# Mutational analysis of a minibinder against a bacterial phosphoribosyltransferase domain

The binder covers an exposed set of β-strands, with their flanking loops and helices, on a bacterial phosphoribosyltransferase domain-containing protein. Its 63 residues form two strands that pair with the target backbone and two helices that rest on the neighboring surface. All structures and binding outcomes here are predictions from modeling, not measurements.

Target sequence: MTLVPVPRSAPLPDGALWPARVIADLLVEGGFGADVLPCLERVVAVPKSASSPASERPLWHRHYETIAANVDLLQPAQITLVDDVLTMGRTSYACAQRLHEAFPNAEIRVFAVIRTQGFIPDVVDIVDPSVGTITGYPSGKTMRDP

Starting binder: MKKYTYFFLKDLSAKTKEDYSKKLKEFDKFVEEANKNKEKAPELLKKFYKKFKKSFKFFAKFQ

Computed backbone of the complex, before any changes:
């Protein structure tokens, strides 16, 4: 199991906090992954999804355009994308598409510590933990089920 | 159209913008502490594992 942290919404300055990497390192230390492969890089900043109004959130194509995969000789068979906060999964979907291109034979799944849609009061807390699917569409939208 | 399996540990909900921001800030502080205090990693790992034990069953499927 290779863990790939989702990049931040902006390029990573030297020494800056990378929350998804911190979480991935904790998971490996706990025996929930073999290694961390930090092969994804945000090269152009986008608005933060968790703290932005829905109308300002980029579609998955924009995340795809602004994230690069830095590939080497590793050929992981099983990849789990790791993120701290997931909203509609647009970033995670774009990362998965980049990883599929880099590693065509890899099985790719997504993990987030927190799922949210902002402060939408009618979102019911689903019993933790929960499993679902993220679907990406040519329109640039994603859907979570749940 | 492609699909990916995802899973998460906590669904964040809040009735107000203030309460939502407070909950996110509390999580951000945990991540910052974990980043700064690598020598405390065993203690932080115990807290993380205890809180999210059920989610880690899904990681075992990739062995």
């Amino acid at each position: 199991m290779t863990l790939v942290p989702v990049p931040r919404s902006a390029p990573l300055p030297d020494g800056a906090l990378w929350p998804a990497r911190v979480i991935a390192d904790l998971l490996v230390e706990g025996g929930f992954g073999a290694d961390v492969l930090p092969c994804l890089e945000r090269v152009v900043a986008v608005p933060k999804s968790a703290s932005s109004p829905a109308s300002e959130r980029p579609l998955w194509h924009r995340h795809y355009e602004t994230i690069a995969a830095n590939v080497d000789l590793l050929q992981p068979a099983q990849i789990t994308l790791v993120d701290d906060v997931l909203t509609m999964g647009r970033t995670s979907y774009a990362c998965a598409q980049r990883l599929h291109e880099a590693f065509p034979n890899a099985e790719i799944r997504v993990f987030a510590v927190i799922r949210t849609q902002g402060f939408i009061p009618d979102v019911v807390d689903i019993v933790d933990p929960s499993v679902g699917t993220i679907t990406g569409y040519p329109s640039g939208k994603t859907m979570r089920d749940p | 159209m492609k699909k990916y399996t995802y899973f998460f540990l906590k669904d964040l909900s809040a009735k107000t913008k203030e309460d939502y921001s407070k909950k996110l800030k509390e999580f951000d502080k945990f991540v910052e502490e974990a980043n700064k205090n690598k020598e405390k990693a065993p203690e932080l790992l115990k807290k993380f594992y205890k809180k999210f034990k059920k989610s880690f069953k899904f990681f075992a499927k990739f062995q």

Each mutant is built from and compared with the baseline, the best design so far. Mutations always refer to the binder.

## 1. L12Q and Y20V

With L12Q and Y20V, the predicted grip loosens sharply. In the baseline, binder L12 lies against target I114 and T116, while binder Y20 reaches target A50 and the T116–F119 stretch. The mutant cannot be placed reliably, so its contacts offer no explanation.

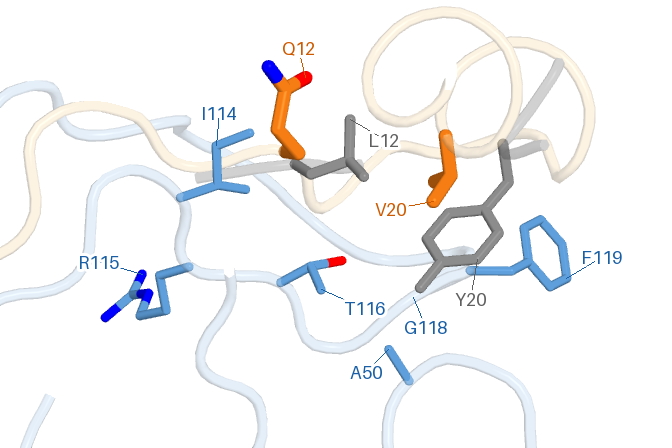
L12Q and Y20V near target A50, I114, T116 and F119, with old side chains gray, new ones orange and target residues blue. Throughout, dashed lines are the polar contacts of just the one model drawn; the text counts only contacts that most of the models share.

## 2. K2M and F62M

The binder bearing K2M and F62M is predicted to stick less well than the baseline. Position 2 still meets target Y93, but methionine 62 gives up the ring's packing against target M1, Q78, E107 and R109, a plausible cost.

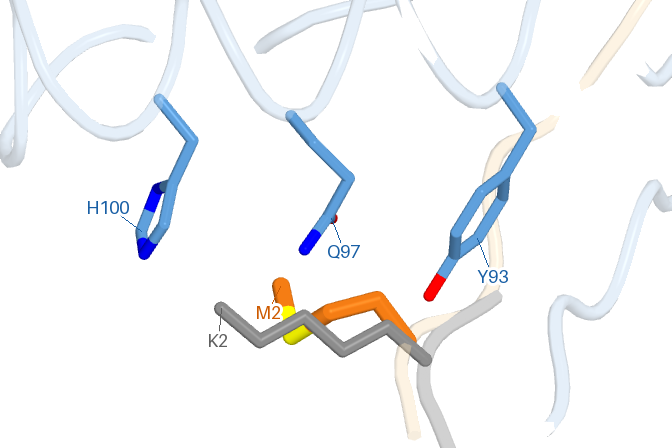
K2M beside target Y93, Q97 and H100.

## 3. Y4I and Y20E

Y4I with Y20E weakens the modeled interaction. Isoleucine loses target I108 and the hydrogen bond to target Q97. Glutamate finds new backbone partners but leaves target F119. The pose also shifts, obscuring the cause.

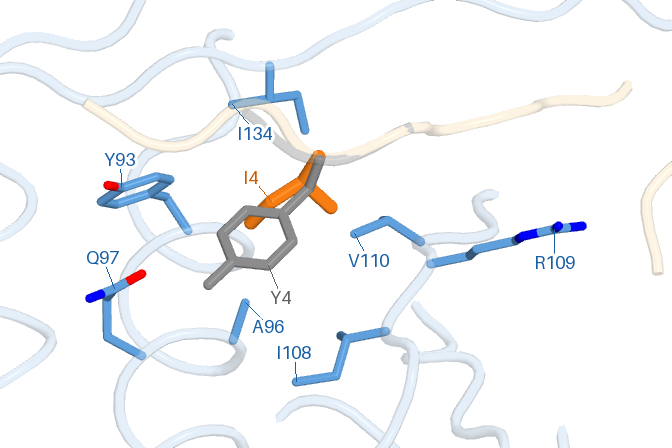
Y4I among target Y93, A96, Q97 and I108.

## 4. K15R, Y20A and F59H

For predicted binding, K15R, Y20A and F59H together are strongly detrimental. Loop position 15 is peripheral, but alanine 20 only grazes target F119, and histidine 59 leaves target L27, F32, T80 and F111. That largely nonpolar patch probably suits a polar ring poorly.

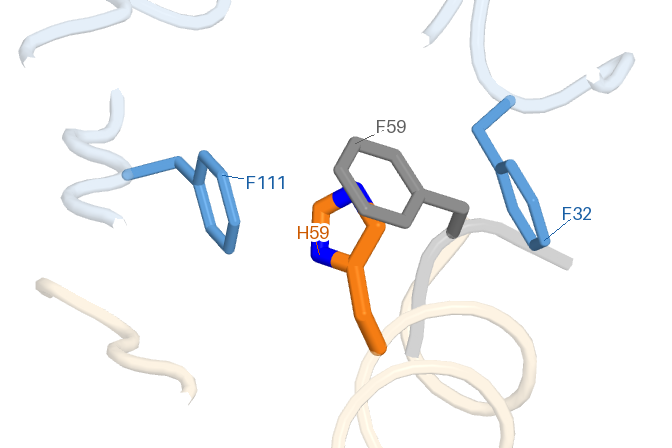
F59H near target F32 and F111, with the old binder overlaid on the new pose.

## 5. D11K and Y49M

The D11K/Y49M mutant shows reduced computed binding. Methionine keeps the contact with target F32. Lysine, on the second strand, meets target Q117 but forfeits the salt bridge to target R115, whose positive charge may disfavor it.

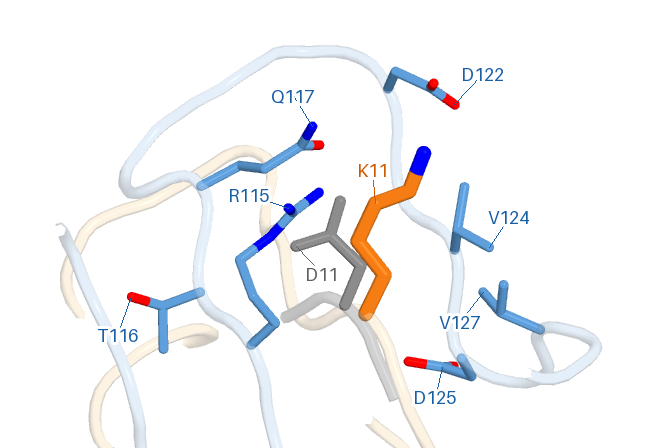
D11K beside target R115 and Q117.

## 6. F8H, L9I and K10F

The F8H/L9I/K10F mutant is expected to associate less readily. Although phenylalanine 10 adds packing against target V113 and I126, positions 8 and 9 lose main-chain hydrogen bonds to target S130 and A112, respectively. Poorer strand pairing may outweigh the gain.

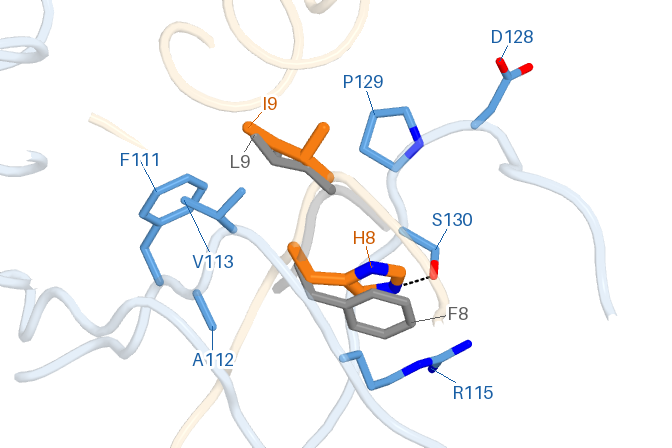
F8H and L9I along target F111, A112, V113, R115 and S130.

## 7. T5S, Y20L and F59I

With T5S, Y20L and F59I, the modeled grip slackens. Serine preserves pairing with target V110, but leucine 20 retains only target G118, and isoleucine 59 no longer reaches target L27 or T80. These losses on the binder helices are the likelier cause.

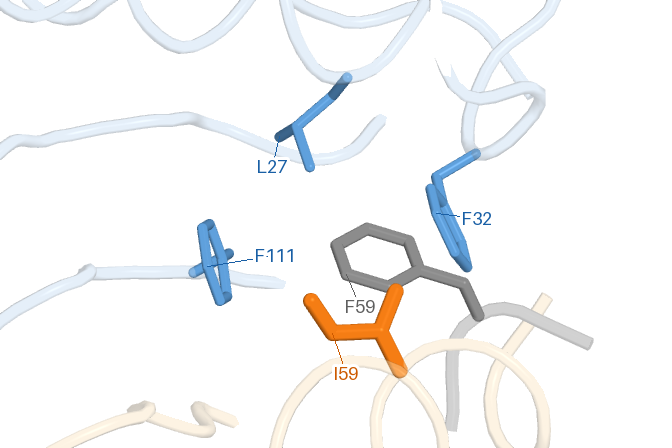
F59I near target L27, F32 and F111, with the old binder overlaid on the new pose.

## 8. Y4F, Y6L and D11E

The binder bearing Y4F, Y6L and D11E is predicted to stick far worse. Glutamate maintains the salt bridge to target R115. Removing the first strand's tyrosines, however, eliminates their hydrogen bonds to target Q97, R115 and P146, and leucine covers less surface. Hydrophobicity alone appears insufficient here.

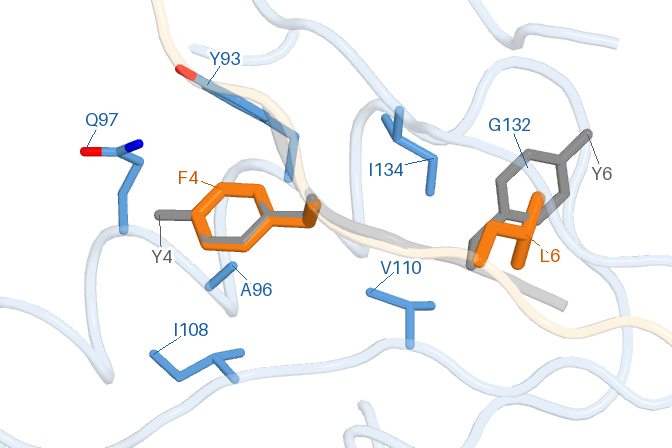
Y4F and Y6L among target Y93, Q97, V110 and I134.

## 9. Y20E and F59L

Y20E with F59L weakens the computed interaction. Glutamate only skims target T116, G118 and F119, and leucine scarcely reaches target L27 and F32. Neither seems to replace the packing of the ring it succeeds.

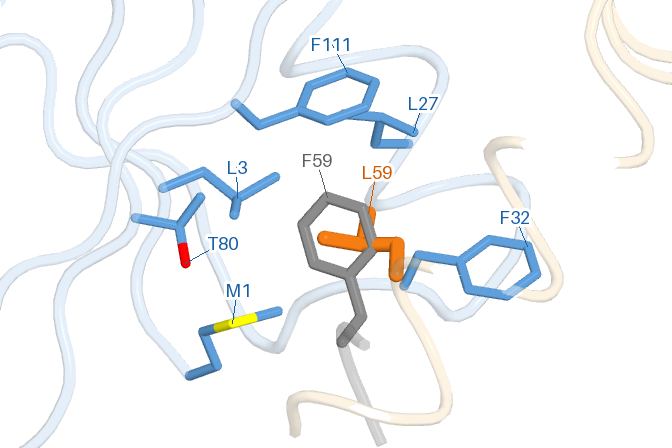
F59L facing target L27, F32, T80 and F111.

## 10. K2E, N35S and F59L

K2E, N35S and F59L are jointly detrimental to predicted binding. Glutamate gains a hydrogen bond to target Q97, but the shorter serine withdraws from target L17 and V22, and leucine loses target L27 and T80. The lost packing probably dominates.

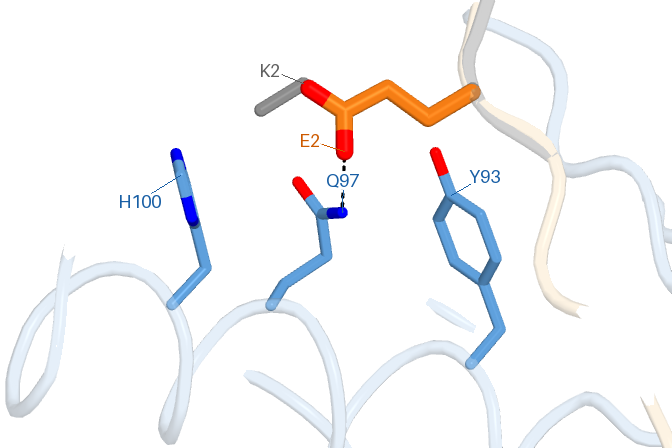
K2E beside target Y93, Q97 and H100.

## 11. Y4P, L9M and L24N

The Y4P/L9M/L24N mutant shows greatly reduced modeled binding. No dependable pose is available to explain this. Baseline Y4 pairs with the backbone of target I134, so proline, which lacks an amide hydrogen, may disrupt the strand. The leucine replacements could also contribute.

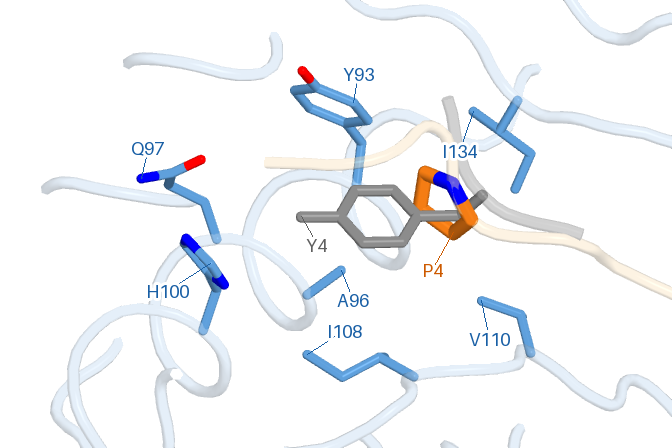
Y4P near target Y93, Q97 and I134.

## 12. Y6R, F48H and F62Y

The Y6R/F48H/F62Y mutant is expected to associate much less readily. Its placement is uncertain, leaving the new contacts unknown. Baseline Y6 touches target L86, V110 and I134, and binder F48 touches target V113; these nonpolar partners may tolerate charge or polarity poorly.

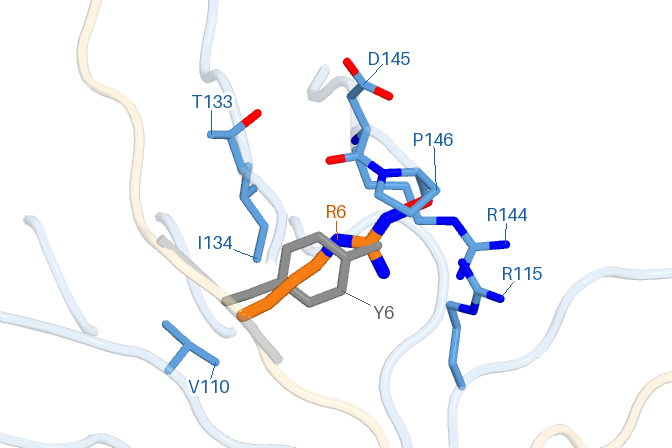
Y6R near target V110, R115, I134 and R144.

## 13. Y6A and K17V

With Y6A and K17V, the predicted grip loosens greatly. Again no pose can be trusted. Alanine removes the extensively engaged ring at position 6, a plausible cause, although replacing binder K17 beside target F119 may also matter.

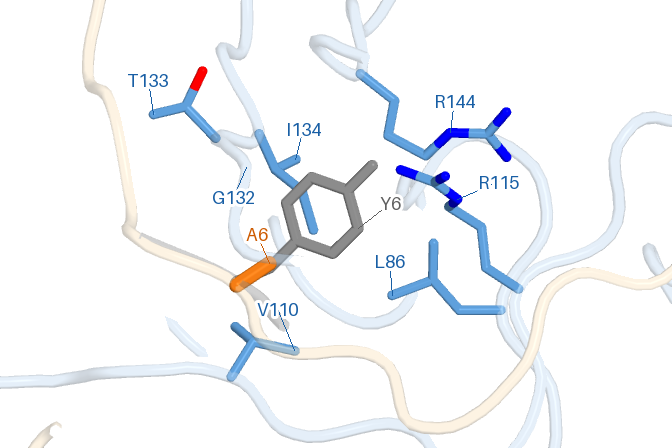
Y6A among target L86, V110, R115 and I134.

## 14. L45I and F52K

The binder bearing L45I and F52K sticks less well in the model. On the second helix, isoleucine keeps target L26 but loses target G30. Lysine abandons target V113, consistent with a charged group being unsuited to that hydrophobic contact.

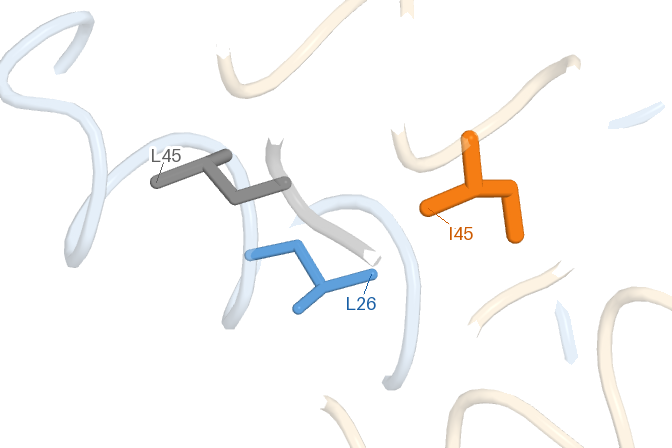
L45I beside target L26, with the old binder overlaid on the new pose.

## 15. A41G and P42L

A41G with P42L strengthens the predicted interaction. Neither second-helix position previously held a stable contact; now glycine brushes target L26 and leucine rests against target E29 and G30. Binder S13 and A14 also gain hydrogen bonds to the target backbone. Added packing or the removal of a helical proline may help. Both mutations enter the baseline.

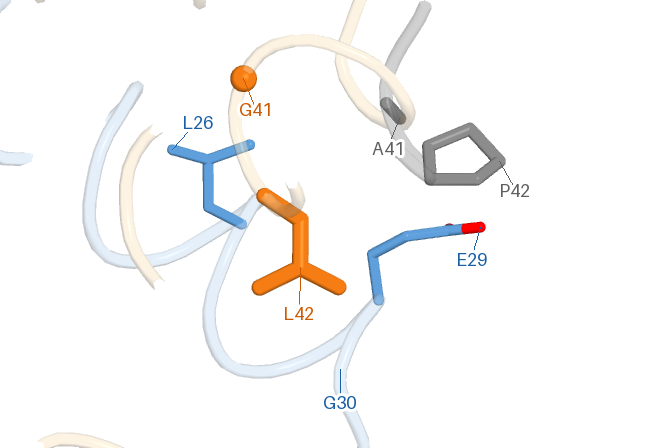
A41G and P42L near target L26, E29 and G30, with the old binder overlaid on the new pose.

## 16. T5S and D11N

T5S with D11N is detrimental to computed binding. Serine, lacking threonine's methyl group, loses packing against target R109. Asparagine trades the salt bridge for hydrogen bonds to target R115, Q117 and D128. Either change could be responsible, and the baseline stands.

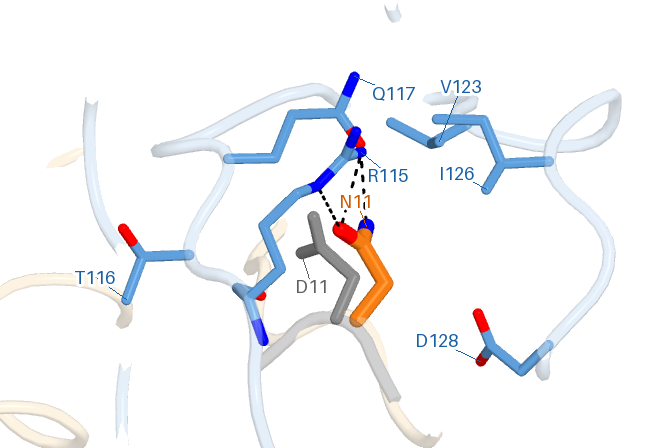
D11N among target R115, Q117, I126 and D128.

## 17. F7L, D11N and Y20Q

The F7L/D11N/Y20Q mutant shows greatly improved predicted binding. Leucine preserves strand pairing and contact with target F111 and V131. Asparagine again bonds to target R115, Q117 and D128, while glutamine exchanges a hydrogen bond to the target backbone at A50 for one at Q117. Binder F8 newly engages target I126, D128 and P146. This suggests a better collective fit, with no mutation individually creditable. All three are carried forward.

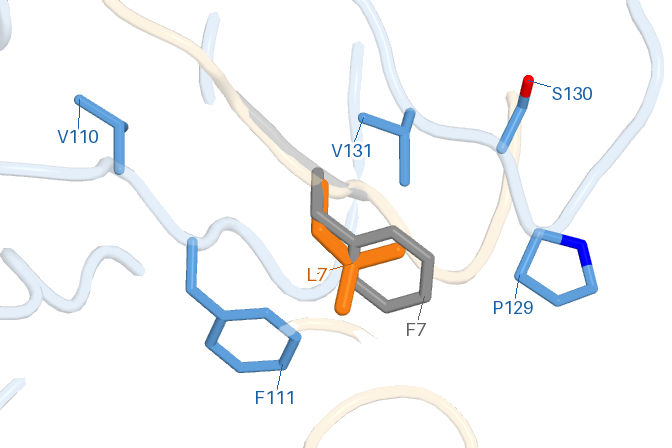
F7L beside target V110, F111 and V131.

## 18. T16S and F27Y

The T16S/F27Y mutant is expected to associate more readily. Loop position 16 loses only a marginal contact. On the first helix, F27 merely grazes target D84, whereas tyrosine hydrogen-bonds to it and lies against both it and target V85. A hydroxyl suits this carboxylate and plausibly explains the gain, though it is not tested alone. Both mutations join the baseline.

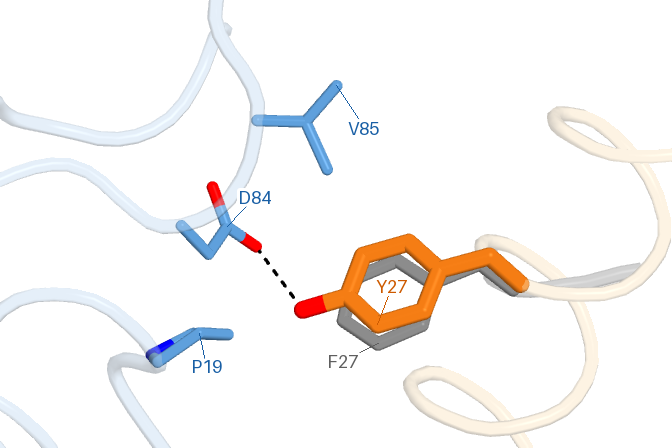
F27Y near target P19, D84 and V85.

## 19. L12T, L24I and F62W

With L12T, L24I and F62W, the modeled grip is about the same. Threonine adds contacts with target T116 and the Q117 backbone, without evident net benefit. Isoleucine retains target A50 and T116, and tryptophan retains target R109, V110 and V131. The baseline is kept.

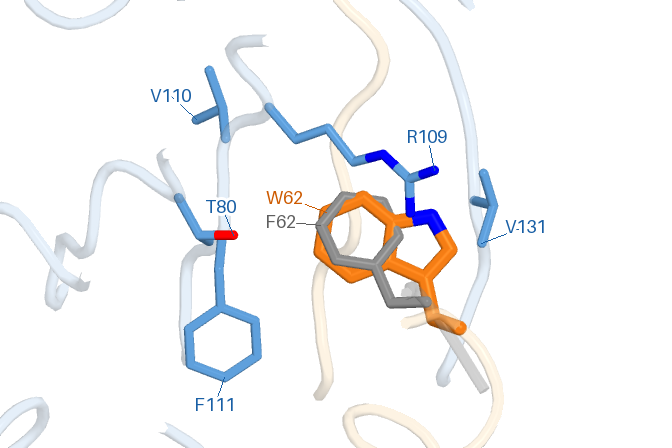
F62W beside target R109, V110 and V131.

## Final design and interface preferences

The best design is mutant 18, which carries F7L, D11N, T16S, Y20Q, F27Y, A41G and P42L and is predicted to bind far better than the start.

Final binder: MKKYTYLFLKNLSAKSKEDQSKKLKEYDKFVEEANKNKEKGLELLKKFYKKFKKSFKFFAKFQ

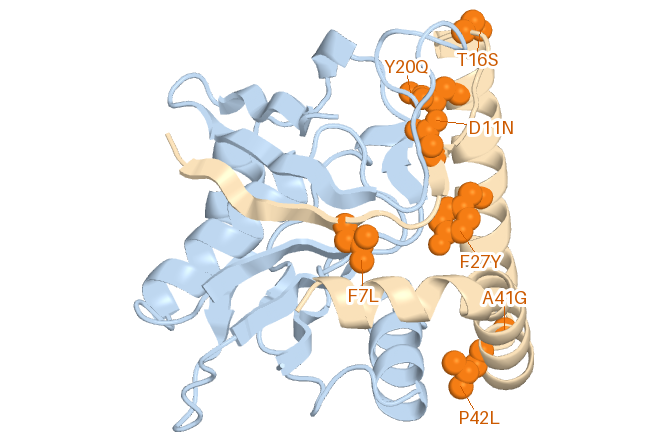
The final complex, with the target pale blue, the binder pale orange and side chains that differ from the start as orange spheres.

The predictions favor a binder whose residues 2–12 maintain backbone pairing with target V110–R115 and S130–G136. Side-chain preferences are inferences, since every mutant combines changes. Along the binder strands, they point to tyrosines at 4 and 6 for both packing and hydrogen bonding, and hydrophobic residues at 7–9. Asparagine 11 and glutamine 20, both bonding to target Q117, are favored in combination with leucine 7.

On the binder helices, the models favor tyrosine 27 facing target D84, and glycine 41 with leucine 42, which in the final complex meets target L17 and V22. Phenylalanines at 52 and 59 cover the nonpolar patches around target V113 and F32, and an aromatic residue suits position 62. The changes to avoid are proline in the first strand, loss of either strand tyrosine, positive charge at 11 or 52, and smaller or more polar side chains at 59.